# Side-chain chemistry of a minibinder against an IrrE N-terminal-like domain

The site on this IrrE N-terminal-like domain-containing protein from Chloroflexota is a largely helical surface where aliphatic and aromatic side chains lie among charged ones. A binder must cover the nonpolar parts without burying a charge that has no partner. All structures and outcomes described here are model predictions, not experimental results.

Target sequence: MTREQFIQRKIKTWQKILQLNDWTITFELQDLDEMEQGITWRFTERTAHIAFSNHTTRDRLEKDIAHELSHLILAKFDRYVEDWVWPRLTKKEKQTYGETHNKLLNEVIDHYLNVVRAMES

Starting binder, 69 residues: MKKDIKEIVFKNIKGYNPEAAKVMLKVYKFFDDNPEKAPDDDEDREQLRKFIKILIKILEFIIEYLEKQ

Here is the predicted structure of the unmutated complex.
């Protein structure tokens, strides 16, 4: 099984587990460090694109796939935050959220996925 | 078999200000308290509610951890 075939299979698996079957997900392999991997998306079209590293183990790669896909669950929440929550935050709270949210979210996603994996075993 | 998430230690968040995590918690709790203000796709809303409830619990554990540093 090629690295690309592995990624495609695991994307389909995790799309089902995370209930993202209405998303169209593409990917590319690049000469990246693991920290440089990322996902971009267009919520209205339900399309997403992921850049994956050539250099991680397959076990690590599967964890990275699940991690990146979990951001799509929150894509609708990000719109909700902008429309309904953001106007209710103080200027200081907005600054704090903007500066820290991504790092905390990445840790929270990893712990969420640990729970999901335990349920799927 | 579920992991007990109450005992998870978040080493990569060591040194974070707990007030930052409390702002994030406020944002997620606003949704949990007011889910009807989300867009009207009922299936997506219910999926998001379940997910947000788990994130709230994780954030509460993060805040407890940060306050003990």
């Amino acid at each position: 099984m090629t690295r690309e075939q592995f990624i495609q299979r695991k994307i389909k698996t995790w799309q089902k587990i995370l209930q993202l079957n209405d998303w169209t997900i593409t990917f590319e392999l690049q000469d990246l460090d693991e920290m440089e991997q990322g996902i971009t998306w267009r919520f209205t079209e339900r399309t997403a694109h992921i850049a994956f590293s050539n250099h991680t183990t397959r076990d690590r790669l599967e964890k990275d796939i699940a991690h990146e896909l979990s951001h799509l669950i929150l894509a609708k929440f990000d719109r909700y935050v902008e429309d309904w929550v953001w106007p209710r935050l103080t200027k200081k709270e907005k600054q704090t959220y903007g500066e820290t949210h991504n790092k905390l979210l990445n840790e929270v996603i990893d712990h969420y996925l640990n729970v999901v994996r335990a349920m799927e075993s | 078999m579920k992991k007990d998430i109450k005992e998870i230690v978040f080493k990569n968040i060591k040194g974070y200000n707990p007030e930052a995590a409390k702002v994030m918690l406020k944002v997620y709790k606003f949704f949990d308290d007011n889910p009807e203000k989300a867009p009207d796709d009922d299936e997506d809303r219910e999926q998001l509610r379940k997910f947000i409830k788990i994130l709230i619990k994780i954030l509460e554990f993060i805040i407890e951890y940060l306050e003990k540093q």

The binder meets the target mainly through its second and third helices. Each step edits the working design, the best binder so far, and is compared with it.

## 1. V9N and V23H

With V9N in helix 1 and V23H in helix 2, predicted affinity is lower. V9 only grazes target H111, whereas V23 packs against target E93, T96 and Y97. The variant has no reliable pose. A larger, polar histidine may fit poorly in the valine's place, but the edits cannot be separated.

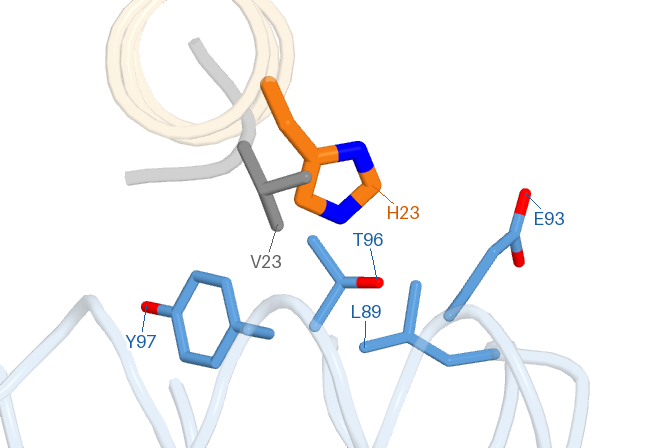
V23H near target L89, E93, T96 and Y97, with the old side chain gray, the new one orange and target residues blue. The close-ups each come from a single predicted structure, whose polar contacts are dashed; the discussion ignores those that don't recur across predictions.

## 2. K26M, K37W and A38I

K26M in helix 2, with K37W and A38I in the following loop, lowers predicted affinity. K26 packs against target L89 and forms a salt bridge with E93, which methionine cannot make. K37 and A38 both rest on target Y80, where added bulk might crowd. Both explanations are conjecture, since the model cannot place the variant confidently.

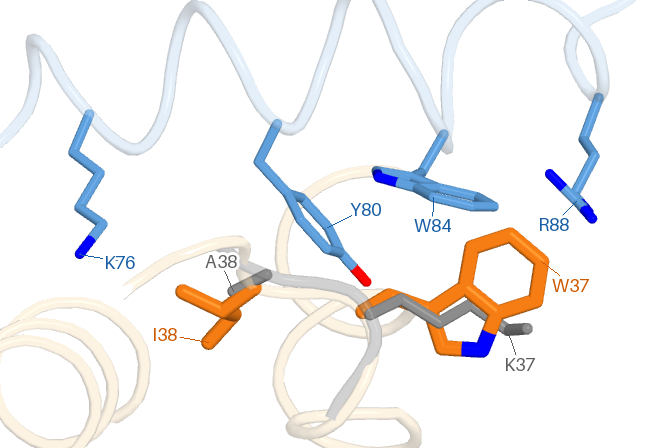
K37W and A38I, laid onto the earlier pose, near target K76, Y80, W84 and R88.

## 3. F10I, F30Y and F51E

Predicted affinity falls with F10I, F30Y and F51E, one edit in each helix. F10 has no steady target contact, F30 lies against target Y80, V85 and R88, and F51 covers target I73, L74 and Y112. No dependable pose emerges. A carboxylate on that last, nonpolar patch is a plausible cause.

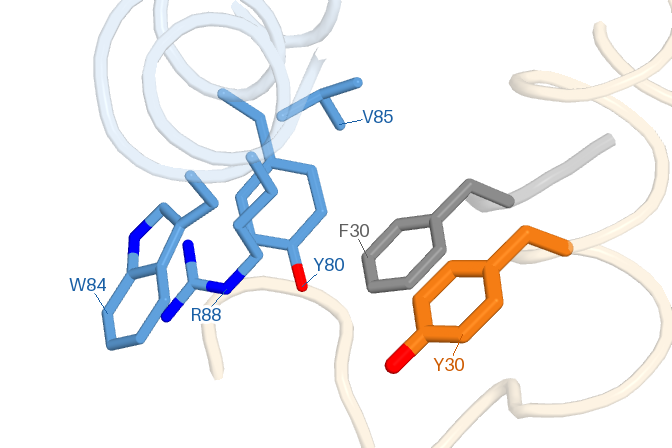
F30Y beside target Y80, W84, V85 and R88.

## 4. I5A, F10R and F51M

The combination of I5A, F10R and F51M also has lower predicted affinity. Its placement is uncertain, although methionine keeps position 51 hydrophobic. Neither I5 nor F10 touches the target steadily, so their replacement could act through the binder's own packing, which the interface contacts do not reveal.

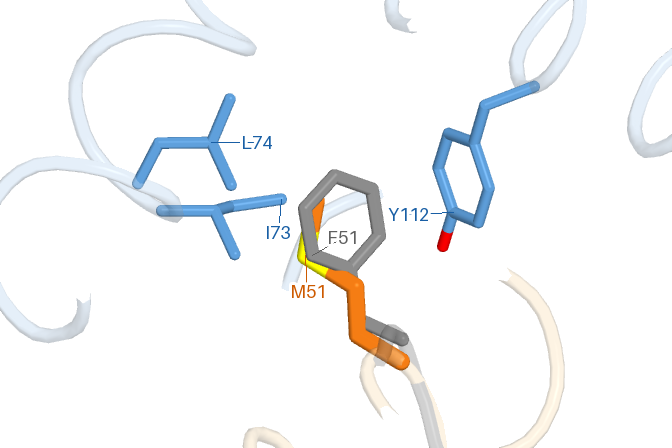
F51M beside target I73, L74 and Y112.

## 5. V23N, Y28F and F31Y

Editing helix 2 with V23N, Y28F and F31Y gives lower predicted affinity. Binder Y28 and F31 both pack on target F77, and Y28 hydrogen-bonds to target H101. The edits remove that hydroxyl, add one at position 31 and put an amide where valine meets target Y97. Without a trustworthy pose, no single edit can be blamed.

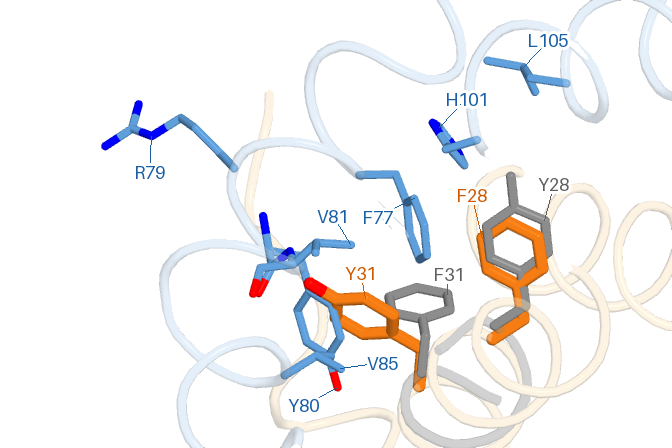
F31Y and Y28F, laid onto the earlier pose, near target F77, Y80, V81, H101 and L105.

## 6. F10H and F51N

When F10H accompanies F51N, predicted affinity drops. The binding geometry is unresolved, but a small, polar asparagine would probably cover target I73, L74 and Y112 poorly. The histidine in helix 1 may also contribute.

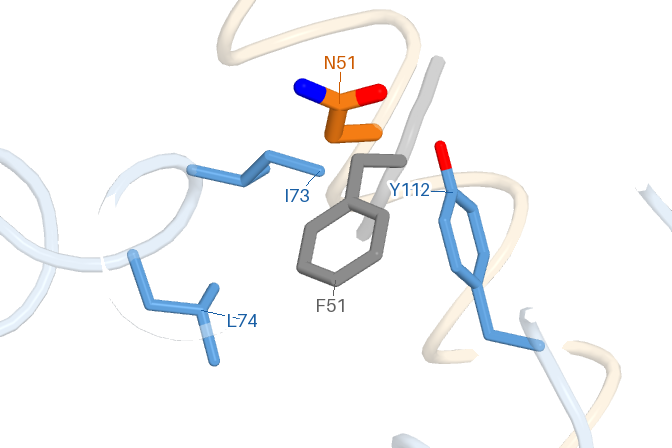
F51N beside target I73, L74 and Y112.

## 7. K37I

K37I leaves predicted affinity about the same. Like lysine, isoleucine packs against target Y80 and W84, although the backbone hydrogen bond to W84 is lost. This loop position appears to need no positive charge. The working design keeps K37.

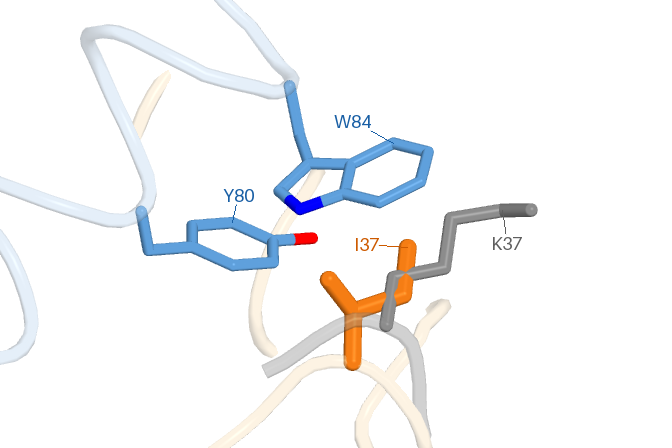
K37I next to target Y80 and W84.

## 8. A21N

Lower predicted affinity follows A21N in helix 2. Alanine just brushes target L104, and the asparagine variant finds no clear binding mode. An amide is a poor partner for leucine, and asparagine favors helices less than alanine does, so either property could be responsible.

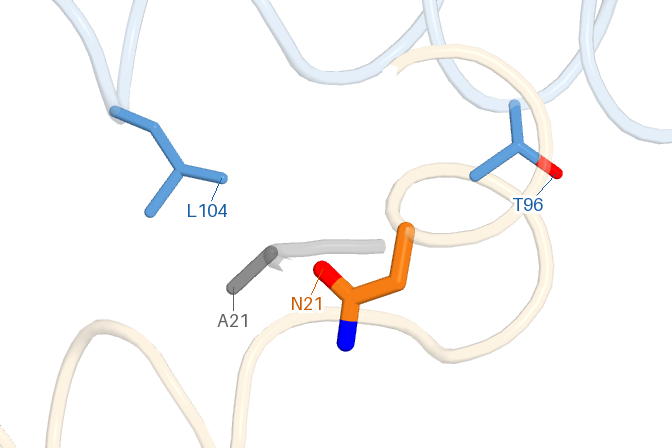
A21N, laid onto the earlier pose, near target T96 and L104.

## 9. L48K

For L48K in helix 3, predicted affinity is lower. The leucine packs against target F77, while the lysine variant cannot be positioned reliably. The likely cost is a charge introduced into a hydrophobic contact, close to the target's own positive K76.

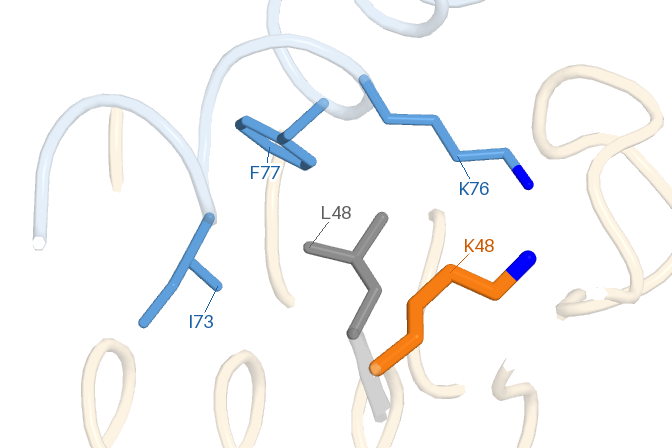
L48K, laid onto the earlier pose, near target I73, K76 and F77.

## 10. I13V

Shortening a loop side chain by I13V makes little difference to predicted affinity. Isoleucine packs on target E107, whereas valine only skims E107 and L104. The original contact therefore seems to contribute little, and the edit is not retained.

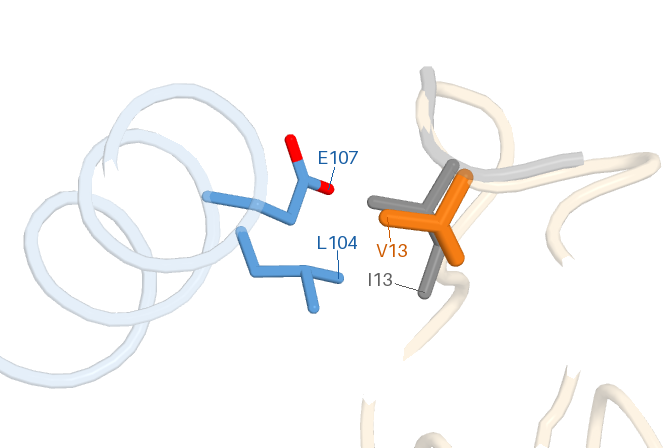
I13V near target L104 and E107.

## 11. F10L and I13L

Together, F10L and I13L reduce predicted affinity. The complex is poorly defined, though both positions stay hydrophobic and only I13 has a steady target contact, with E107. The contacts do not explain the loss. Every variant that replaces F10 has scored lower, hinting at a structural role, but none changes it alone.

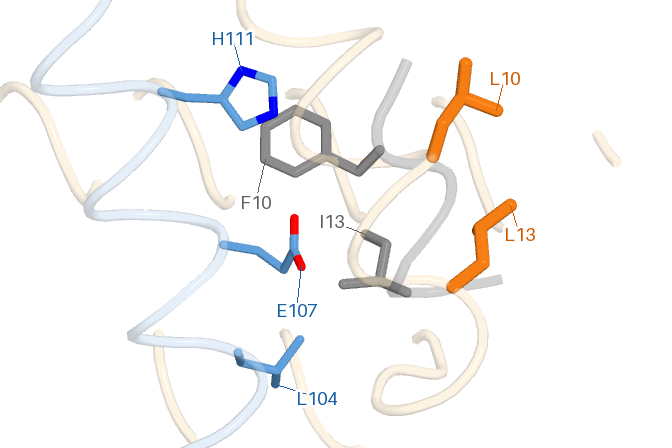
I13L and F10L, laid onto the earlier pose, near target L104, E107 and H111.

## 12. F51E

On its own, F51E lowers predicted affinity. No convincing pose replaces the one in which phenylalanine covers target I73, L74 and Y112. This edit is thus sufficient for a loss like that of step 3, probably because glutamate would shed water without gaining a compensating charge.

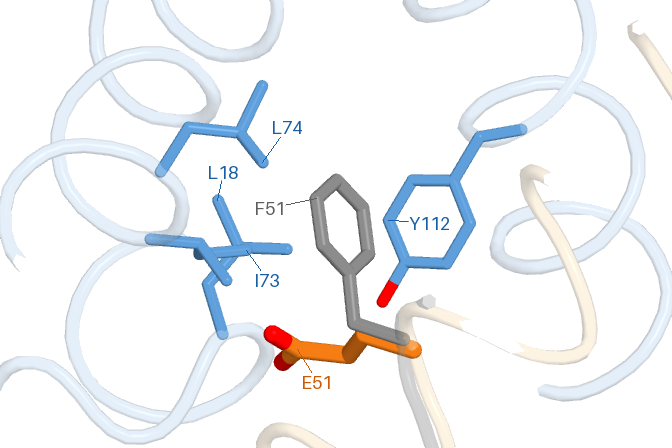
F51E, laid onto the earlier pose, near target L18, I73, L74 and Y112.

## 13. Y28S and K37Y

Predicted affinity is lower for Y28S with K37Y. The model settles on no firm arrangement. Serine lacks the ring that meets target F77, while tyrosine adds bulk beside target Y80 and W84. A gap at position 28 is plausible, though the loop edit may share the blame.

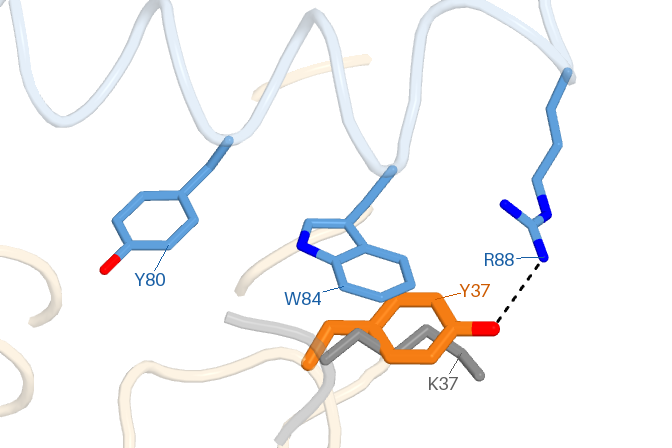
K37Y beside target Y80, W84 and R88.

## 14. Y28R

The single edit Y28R brings predicted affinity down. Tyrosine contacts target F77 and H101, but the arginine variant's pose is too uncertain to interpret. Arginine can donate hydrogen bonds, yet its charge and flexible chain presumably substitute badly for a ring against F77.

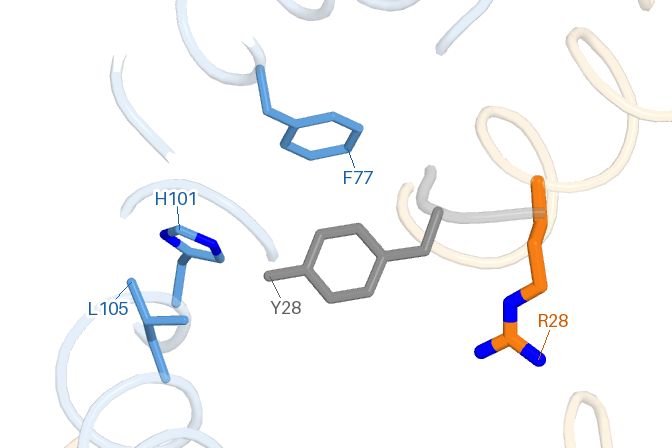
Y28R, laid onto the earlier pose, near target F77, H101 and L105.

## 15. Y28F and E43K

With Y28F and E43K, predicted affinity is much higher. F28 still packs on target F77 but gives up the hydrogen bond to H101. In helix 3, where E43 has no steady contact, K43 forms a salt bridge with target D22. Binder D44 loses its salt bridge to target K76 and packs on target F43, while binder L48 gains target L74.

Reversing a charge near D22 plausibly helps, and the hydroxyl at position 28 appears dispensable, so it need not explain step 5. Neither edit is tested alone, and both enter the working design.

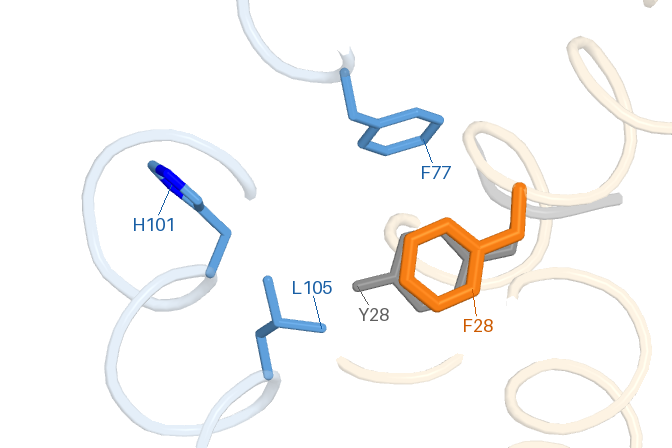
Y28F beside target F77, H101 and L105.

## 16. K37I, Q47R and F51M

Adding K37I, Q47R and F51M raises predicted affinity. In helix 3, Q47 hydrogen-bonds to the backbone of target L18 and Q19 and packs on I73. R47 keeps the Q19 and I73 contacts, packs on L20 and forms a salt bridge with D22, despite lying near the target's positive R46.

M51 covers the same patch as phenylalanine, suggesting that hydrophobicity matters more there than aromaticity. I37 retains target W84, but it and several binder neighbors lose target Y80, while binder I54 and L55 gain target V115 and Y112, respectively. The new salt bridge is an attractive explanation, though credit cannot be divided. All three edits are carried forward.

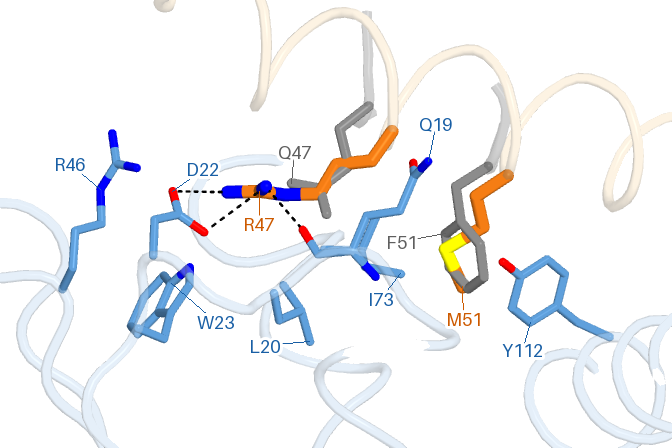
Q47R and F51M among target Q19, L20, D22, R46, I73 and Y112.

## 17. A21V

Predicted affinity is higher with A21V. Valine turns alanine's glancing contact with target L104 into proper packing, and binder L59 regains its contact with target V108. Since the similarly sized asparagine lowers predicted affinity, the benefit probably comes from added nonpolar surface. V21 joins the working design.

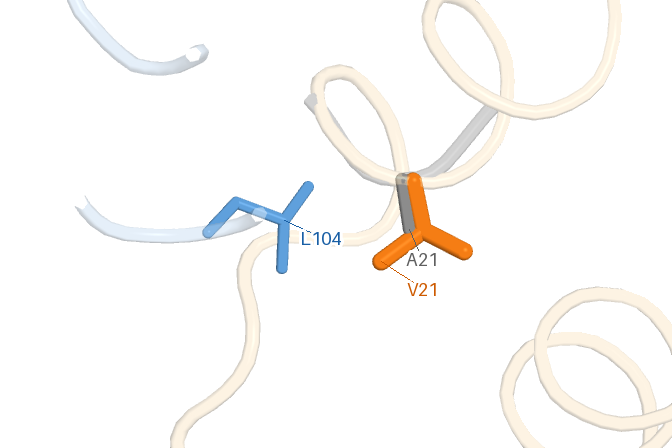
A21V next to target L104.

## 18. I8T and F30E

The pair I8T and F30E yields much lower predicted affinity. In the working design, I8 of helix 1 packs on target N114, V115 and A118, and F30 on target W84, V85 and R88. T8 has no steady contact, and E30 only grazes target Y80, forming no salt bridge with R88. Neighboring contacts in helix 2 also rearrange. Losing hydrophobic cover at two separate places probably explains the fall, in unknown proportions, and neither edit is kept.

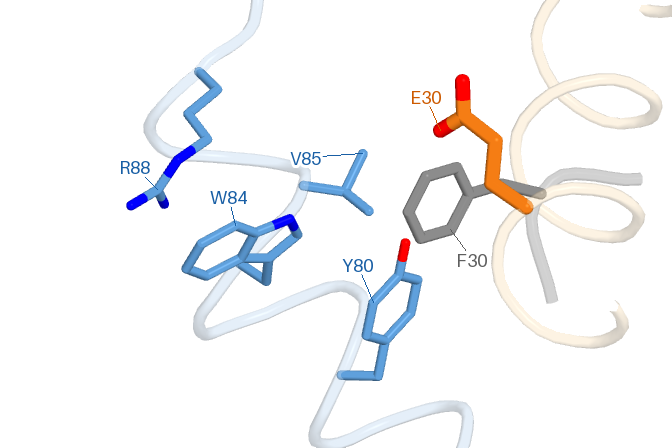
F30E near target Y80, W84, V85 and R88.

## 19. D4L and A20S

After D4L and A20S, predicted affinity is essentially unchanged. Near the binder's N-terminus, L4 reaches target A118, where aspartate has no steady contact. In helix 2, S20 keeps alanine's packing on target T100 and adds a hydrogen bond to it, while binder I54 loses target V115. The gains may be small or offset by that loss, and the working design stands.

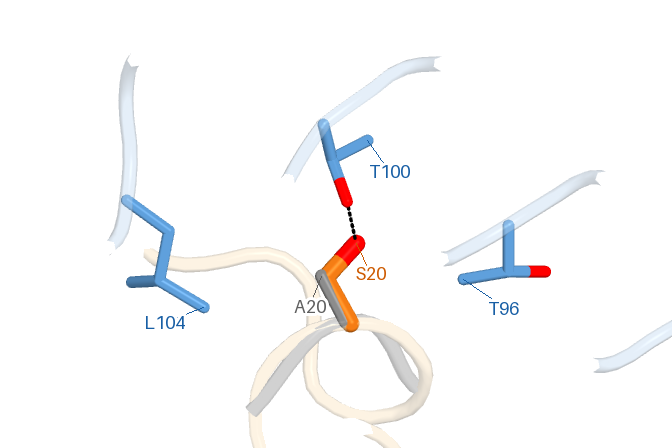
A20S near target T96, T100 and L104.

## What the target asks of a binder

The best design is that of step 17, carrying A21V, Y28F, K37I, E43K, Q47R and F51M. Its interface is confidently modelled, and its predicted affinity is much higher than that of the starting binder.

Final sequence: MKKDIKEIVFKNIKGYNPEAVKVMLKVFKFFDDNPEIAPDDDKDRERLRKMIKILIKILEFIIEYLEKQ

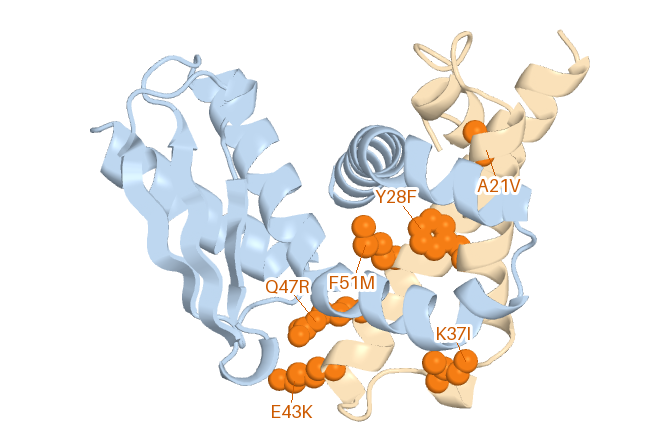
The final complex, with the target pale blue, the binder pale orange and side chains that differ from the start as orange spheres.

The predictions favor a continuous hydrophobic face. Binder F28, F31 and I52 meet target F77, while L48 and M51 cover target I73, with M51 also reaching L74 and Y112. Binder V21 supplies a compact nonpolar partner for target L104, and this is the only gain isolated to a single edit. The predictions also support keeping F30 against target W84 and V85 and I8 against target V115, although that evidence comes from combined edits.

Around this face, they favor positive charge near target D22. Binder R47 makes that salt bridge in the final model, whereas the one from K43 is no longer a steady contact. Binder K26 remains paired with target E93.

The clearest things to avoid are charge at binder positions 28, 48 and 51 and a polar amide at 21. Replacing binder F10 or V23 warrants caution, and an extra hydrogen bond at position 20 brings no evident predicted gain.